Engineer: The target is serine acetyltransferase from Bacillota: MLFKRRRKIAEVILQKDPACRNLFEAMFLYPAVTALLSHERAHRLYLKGHTTWARWISHRSRNKTGIEIHPGARIGERLFIDHGTGVVIGETAVIGDDVTIYHGVTLGGRGKSKTKRHPTIGHRVLLGAGSTVLGPIVVGDDAKVGAGAVVLDPVPAHATVVGIPAEVVHQR

The starting binder is: QSEEEEKDREKFYKQAEKAMKELSIEQLKKALKVAEEDDALEDDENFRYLIKKVKEILKIKEKEENQ

In silico complex, binder last:
Amino acid sequence: MLFKRRRKIAEVILQKDPACRNLFEAMFLYPAVTALLSHERAHRLYLKGHTTWARWISHRSRNKTGIEIHPGARIGERLFIDHGTGVVIGETAVIGDDVTIYHGVTLGGRGKSKTKRHPTIGHRVLLGAGSTVLGPIVVGDDAKVGAGAVVLDPVPAHATVVGIPAEVVHQR
Amino acid sequence: QSEEEEKDREKFYKQAEKAMKELSIEQLKKALKVAEEDDALEDDENFRYLIKKVKEILKIKEKEENQ
């Protein structure tokens, strides 16, 4: 398959963004595709111990896209980043499959540990615009984090949380 | 290369050229920049061909706009 990785990363945009008319637009006019493809390259280098080169790739990607992803972050399949400006994903973050992230979302560290200190995001989670998830907590599968929420505690699967600090307002 | 890969190549470029013709000059310039920057390290004939087609269509559109 021609341009296999870029096409695969871009396909979720065709599925989720009604403004996207075709695969060419998805591949080349959506900054999130550049950010995620750059991250795959940086993550491979990071895993091989080439951390300076990996960080340089991530730095360049941030400058081009407004999306900051530390090379250490582990990202699943079909991540949809809508708009993306101001997104920050920390070194020990883990993101499951089919997650949606809106602009300005932060997956941030908490504490001084050099090991796991960033969130784990389950499958099919929605992270609303400007929300912040801090520390080595789990946001369960199918959870929704409301726009602007600040999440400091684990979120149950299928729960919706809002506010500062975020609290459960709906659970299916 | 397999027969299936050649069919994918032909389908991709046909659809891509149609999409490029529908884009504005500014959108084509953005796409060109992305293609050139991300693929420079790969030295891939398929990227070179794509970049050539974008440049050809861009030149046509710029000439039409100046008339």

Analyst: All structures and outcomes here are computed rather than measured, with changes in binding reflecting how a prediction model rates each variant's interface.

Engineer: The first step makes F12D/V34M/F47H in the binder. What happens?

Analyst: F12, on helix 1, lies against target L2, F3, R7, L23 and M27. V34, on helix 2, touches target F28, and F47, on helix 3, touches target F3. The combination is predicted to be severely damaging, and no reliable bound arrangement emerges. Putting charged or polar groups against a greasy surface is a likely cause. The starting design remains the parent.

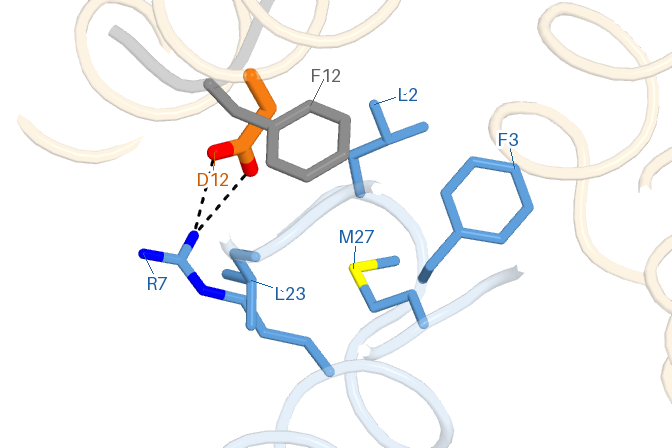
F12D beside target L2, F3, R7, L23 and M27, with the old side chain gray, the new one orange and target residues blue. Throughout, dashed lines are the polar contacts of just the one model drawn; the text goes by what most predictions agree on, which may be fewer bonds.

Engineer: What about D8E/Q27E/A35L?

Analyst: Binder D8 touches target M1, hydrogen-bonds to the L2 backbone and forms a salt bridge with R7. On helix 2, Q27 meets target L29 and A35 meets target F28. This step is computed to be strongly unfavorable. E27 and L35 keep those partners, but E8 only grazes target R7, and binder F12 loses R7. Glutamate preserves the charge at position 8, so its extra length may spoil the geometry, though the other mutations could contribute.

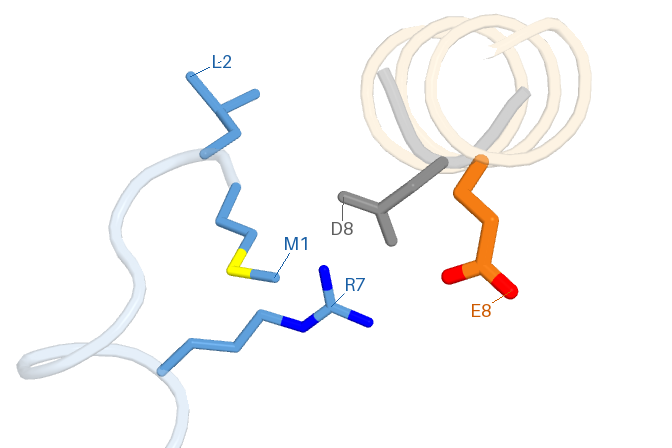
D8E with target M1, L2 and R7.

Engineer: And D8H/M20E/E37D?

Analyst: Besides D8, this changes M20, which rests on target F24, and E37, which pairs with target K64. The result is computed to be very unfavorable, leaving the binder's placement uncertain. Plausibly, histidine gives up the attraction to target R7, glutamate suits an aromatic face poorly, and the shorter aspartate struggles to reach the lysine.

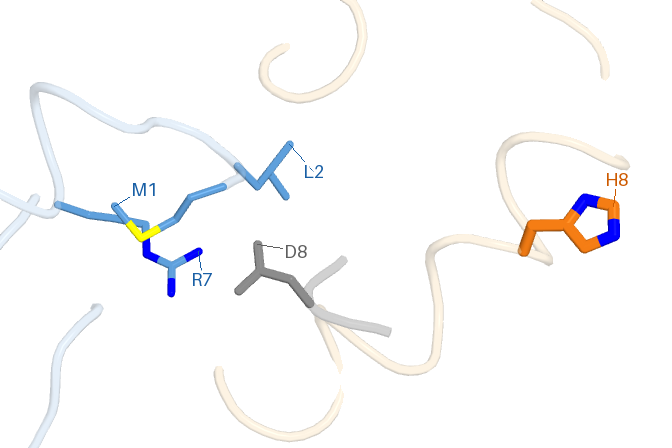
D8H laid onto the parent's pose, near target M1, L2 and R7.

Engineer: How does D8L/E22R/N46L fare?

Analyst: D8 holds the salt bridge to target R7, E22 just brushes target R21, and N46, on helix 3, sits against target L2 and F3. Changing them together is predicted to be highly damaging, with no dependable complex. Leucine cannot form a salt bridge, and the new arginine might repel target R21.

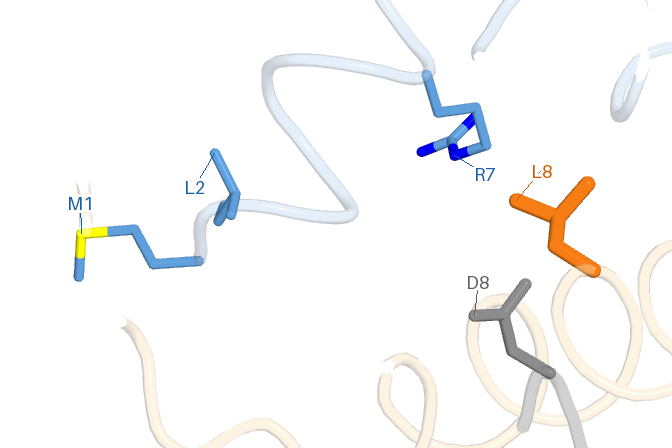
D8L alongside target M1, L2 and R7.

Engineer: Next is Y13L/A31I/V54Y.

Analyst: Y13 contacts target L2, while A31 sits against target F24 and V54 skims the same ring. This set is computed to be strongly unfavorable. There is no trustworthy pose to inspect, but enlarging two side chains beside F24 may crowd the space it occupies.

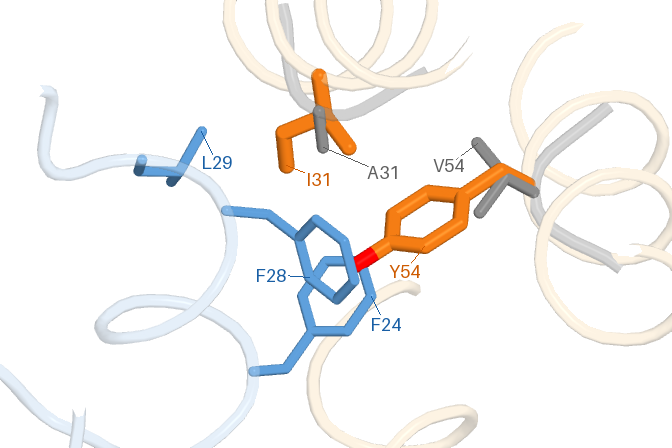
A31I and V54Y superimposed on the parent's pose, with target F24, F28 and L29.

Engineer: What does Y13I/L23F/N46S do?

Analyst: Binder L23, in the loop after helix 1, nestles against target F24, E25 and L29. Y13 and N46 both touch target L2, with N46 also reaching F3. The step is predicted to be very damaging, and the docking becomes uncertain. A rigid ring may fit poorly where the leucine sat, while the smaller residues could leave target L2 less covered.

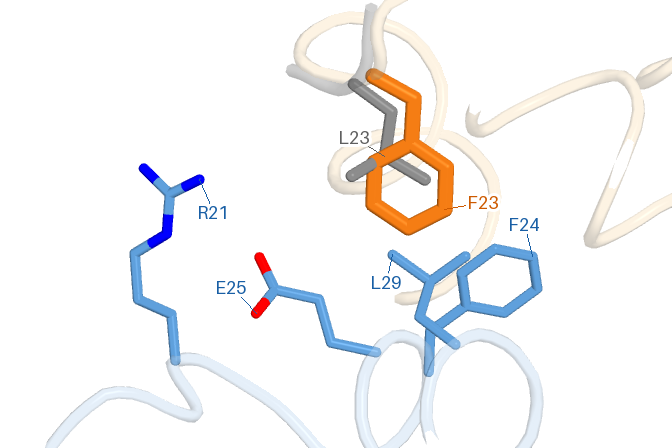
L23F among target R21, F24, E25 and L29.

Engineer: And L23K/N46Q/F47Y?

Analyst: This replaces the same loop leucine and the helix 3 neighbors that contact target F3. It is computed to be far less favorable than the parent, with no settled binding mode. Lysine would bring a charge close to target F24 and L29, which may be costly, but its effect cannot be separated from the others.

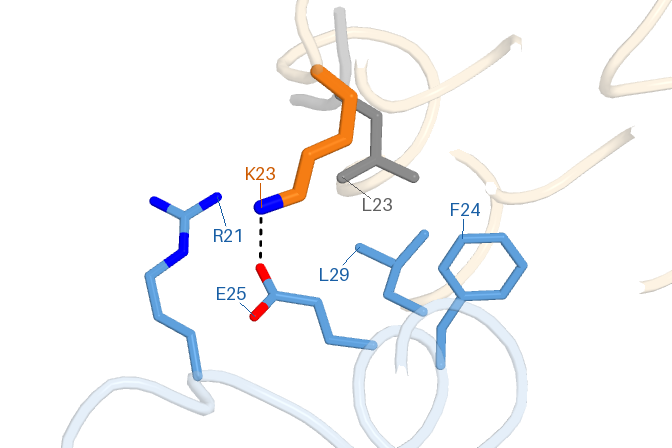
L23K with target R21, F24, E25 and L29.

Engineer: What comes of E22Q/L23A/F47Y?

Analyst: In the parent, E22 grazes target R21, L23 covers target F24, E25 and L29, and F47 meets target F3. The variant is predicted to be severely damaging. Y47 touches target F3 and F28, and binder L41 picks up target L2, but A23 makes no lasting contact. Binder D8 also lets go of target M1 and L2, and F12 loses L2. Alanine is probably too short to replace the leucine's packing.

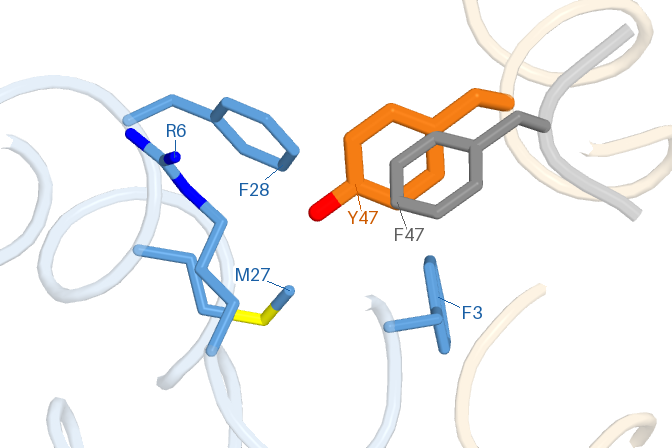
F47Y beside target F3, R6, M27 and F28.

Engineer: How about M20Q/A35F/D38Q?

Analyst: M20 leans on target F24, A35 lies against target F28, and D38, on helix 2, forms salt bridges with target R6 and R41. Their replacement is computed to be highly unfavorable, and the binder cannot be placed reliably. Likely costs include neutralizing the acid that faces those arginines and forcing a ring into an alanine's space.

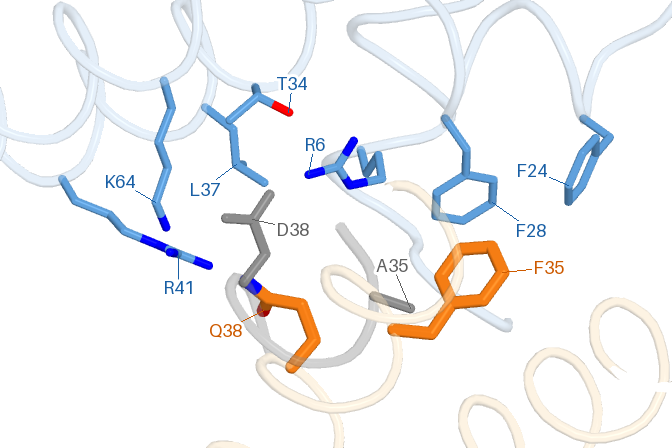
D38Q and A35F with nearby target residues, including R6, F28 and R41.

Engineer: What happens with Q1V/F12M?

Analyst: Q1, at the binder's N-terminus, has no regular target partner, whereas F12 spans the patch around target F3 and L23. The pair is predicted to be very damaging. No credible pose results, so contacts offer no explanation. In this parent, packing may depend on the broad phenylalanine ring.

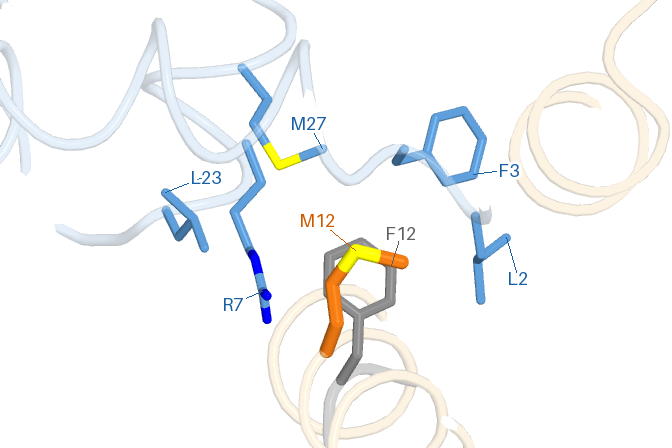
F12M near target L2, F3, R7, L23 and M27.

Engineer: And E22P/E37R?

Analyst: E22 ends helix 1, lightly touching target R21, and E37 makes the salt bridge to target K64. This step is computed to be strongly unfavorable, without a well-defined complex. Arginine would set like charges face to face, and proline, lacking a backbone amide hydrogen, could distort the helix end.

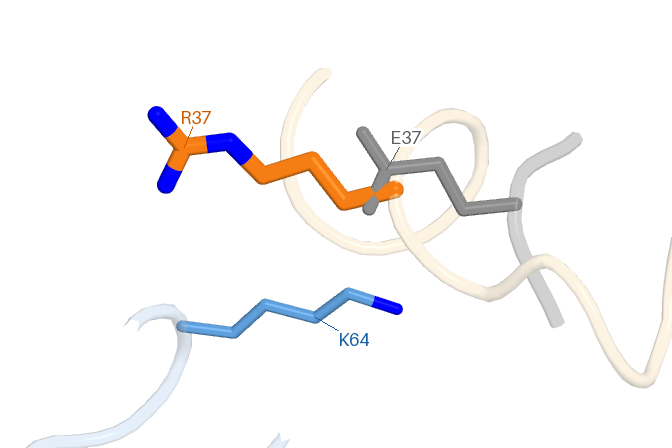
E37R with target K64.

Engineer: Where does E22D/A31Y land?

Analyst: E22 is at the rim by target R21, and A31 points its methyl group at target F24. The change is predicted to be severely damaging, and the binding geometry is left unresolved. Since aspartate keeps the charge, crowding by the much larger tyrosine seems the likelier cause.

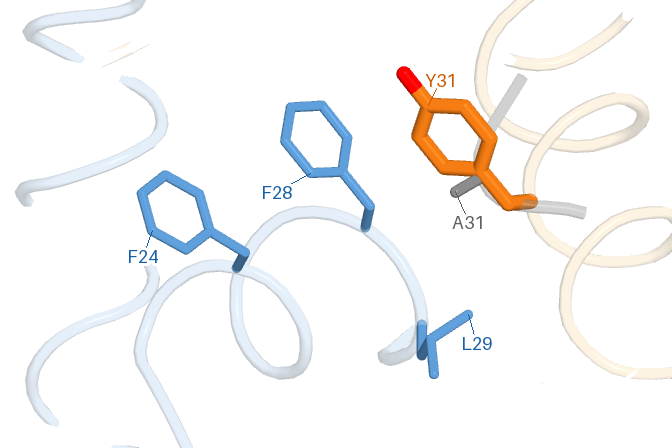
A31Y next to target F24, F28 and L29.

Engineer: What about F12D/Y13W/N46L?

Analyst: All three original residues touch target L2, and F12 and N46 also meet target F3. Swapping them is computed to be very unfavorable, with no convincing pose. As in the first step, burying aspartate at position 12 is suspect, because it would shed water in largely nonpolar surroundings.

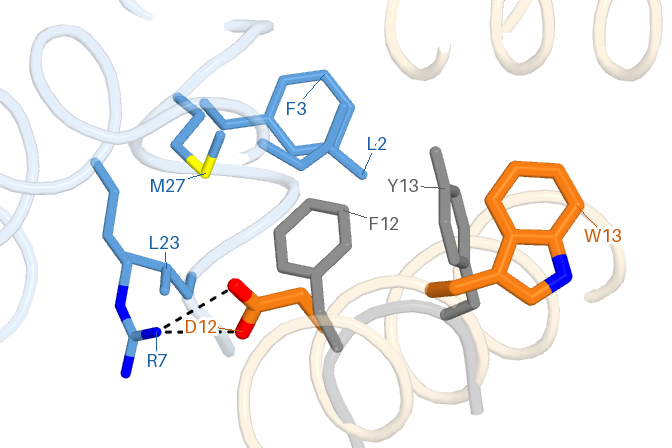
F12D and Y13W with target L2, F3, R7, L23 and M27.

Engineer: Then E22N/A31L/N46V?

Analyst: E22 skims target R21, A31 contacts target F24, and N46 contacts target L2 and F3. This combination is predicted to be highly damaging and yields no secure placement. Isoleucine, tyrosine and leucine at position 31 have now all appeared in poor variants. That suggests limited room, although each came with other mutations.

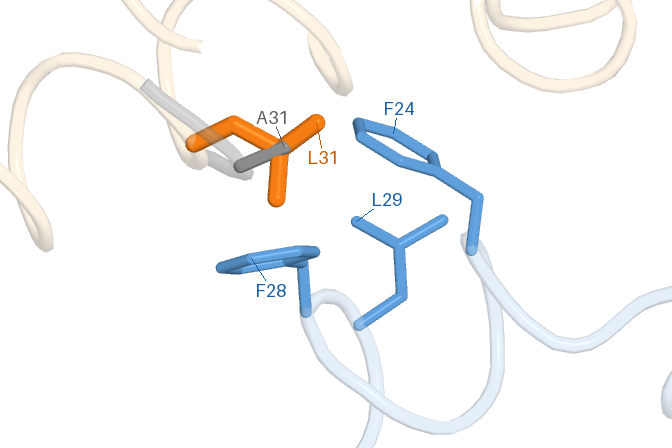
A31L overlaid on the parent's pose, beside target F24, F28 and L29.

Engineer: How does A35L/F47W/L50Y compare?

Analyst: A35 touches target F28, F47 touches target F3, and L50, on helix 3, reaches both rings as well as target F24. The step is computed to be strongly unfavorable, so the starting design is still the parent. The pose is unreliable, but enlarging all three side chains probably overfills the space around those phenylalanines.

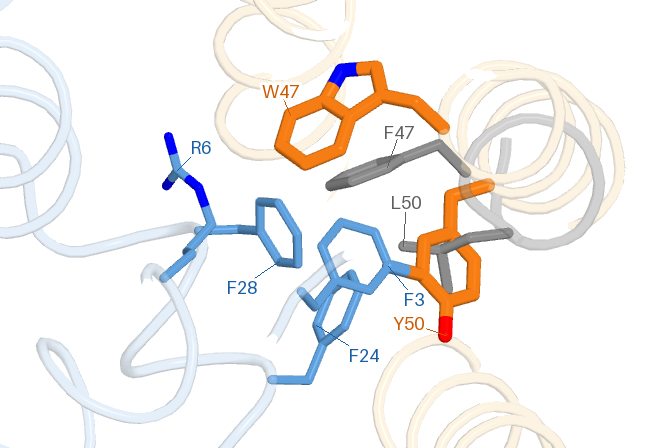
L50Y and F47W with target F3, R6, F24 and F28.

Engineer: What does Q1V/D39L give?

Analyst: Neither Q1 nor D39, on helix 2, contacts the target consistently. The pair is predicted to be advantageous, and this variant becomes the parent. V1 and L39 make no steady contact either, and the only gain is binder E37 packing against target K64, so the contacts explain little. Leucine favors helices more than aspartate does and might steady this acidic stretch.

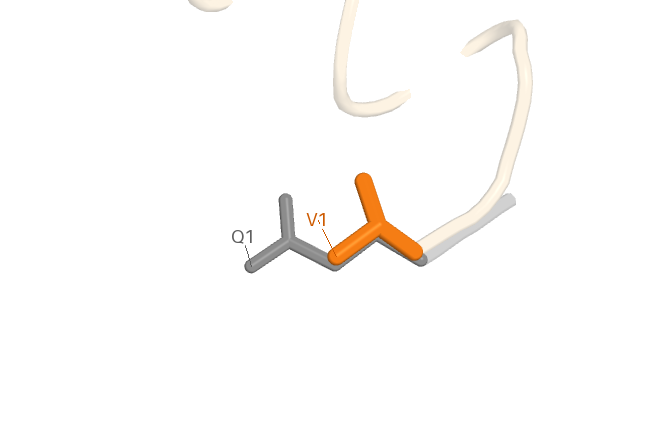
Q1V, with no target residue close enough to be drawn.

Engineer: On that parent, what about M20I/F47L/L50M?

Analyst: M20 rests on target F24, and here F47 and L50 each touch target F3 and F28. The step is computed to be favorable, and all three mutations carry forward. The new residues keep those partners, and M50 adds target F24. Binder D38 and L41 gain target L2, with L41 also meeting target R41. Meanwhile, binder D8 releases target M1 and the L2 backbone, and F12 loses L2. Nonpolar swaps that add little bulk may let the interface resettle without crowding.

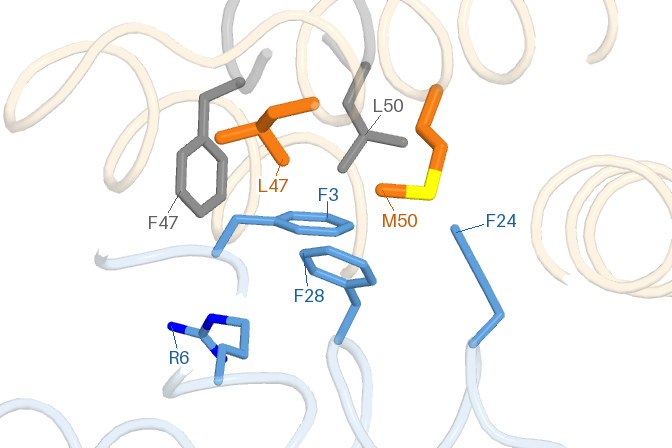
L50M and F47L beside target F3, R6, F24 and F28.

Engineer: And F12M/L47F/M50L?

Analyst: F12 now contacts target F3, L23 and M27. L47 and M50, which return to their starting identities, touch target F3 and F28, with M50 also on F24. This is predicted to be advantageous and gives the new parent. M12 lies against target F3 and R7, F47 against L2, F3 and F28, and L50 against F3 and F28. Binder A16 takes over from A19 at target F24. F12M was part of a very damaging pair earlier, so its effect may depend on I20 or L39, although the reversions could also account for this gain.

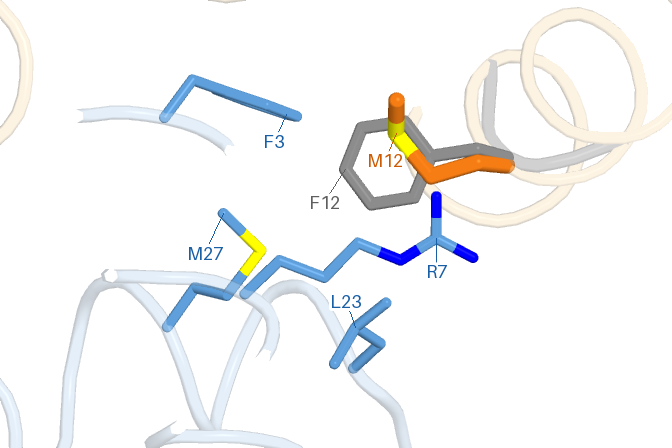
F12M with target F3, R7, L23 and M27.

Engineer: Which design is best overall?

Analyst: That one, which carries Q1V/F12M/M20I/D39L. It is computed to be far more favorable than the start, with a confidently modelled interface. Its sequence is: VSEEEEKDREKMYKQAEKAIKELSIEQLKKALKVAEEDLALEDDENFRYLIKKVKEILKIKEKEENQ

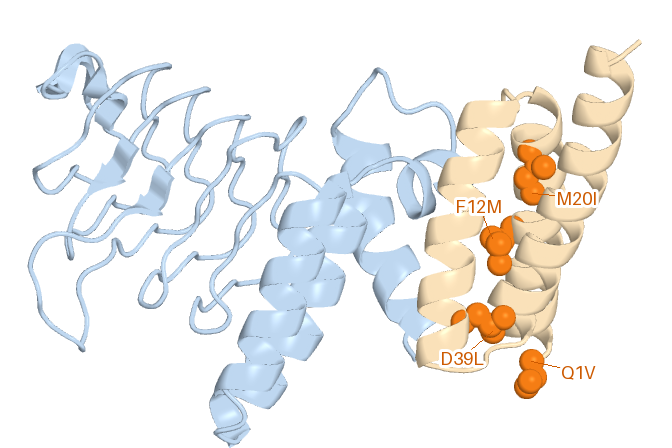
The whole final complex, with the target pale blue, the binder pale orange and side chains that differ from the start as orange spheres.

Engineer: What does this target want from a binder?

Analyst: The predictions favor a closely fitted nonpolar surface around target F3, F24 and F28. Binder F47 and L50 cover F3 and F28, with M12 also on F3, while I20 and the loop's L23 cover F24. Position 12 appears to need a hydrophobic side chain, the choice of methionine or phenylalanine depending on context. Alanines at 31 and 35 seem to leave room for the target's rings.

Around that core, they favor acids facing the target's basic residues: binder D8 with R7, E37 with K64 and D38 with R6. In the best design, binder E42 also hydrogen-bonds to the backbone of target M1 and L2. Positions without direct contacts can matter too, as Q1V/D39L suggests.

They disfavor charges at binder 12, 20 or 23, bulky residues at 31 or 35, alanine at 23, and changes to the salt-bridging acids. Because every step combines mutations, these preferences for individual positions remain inferences.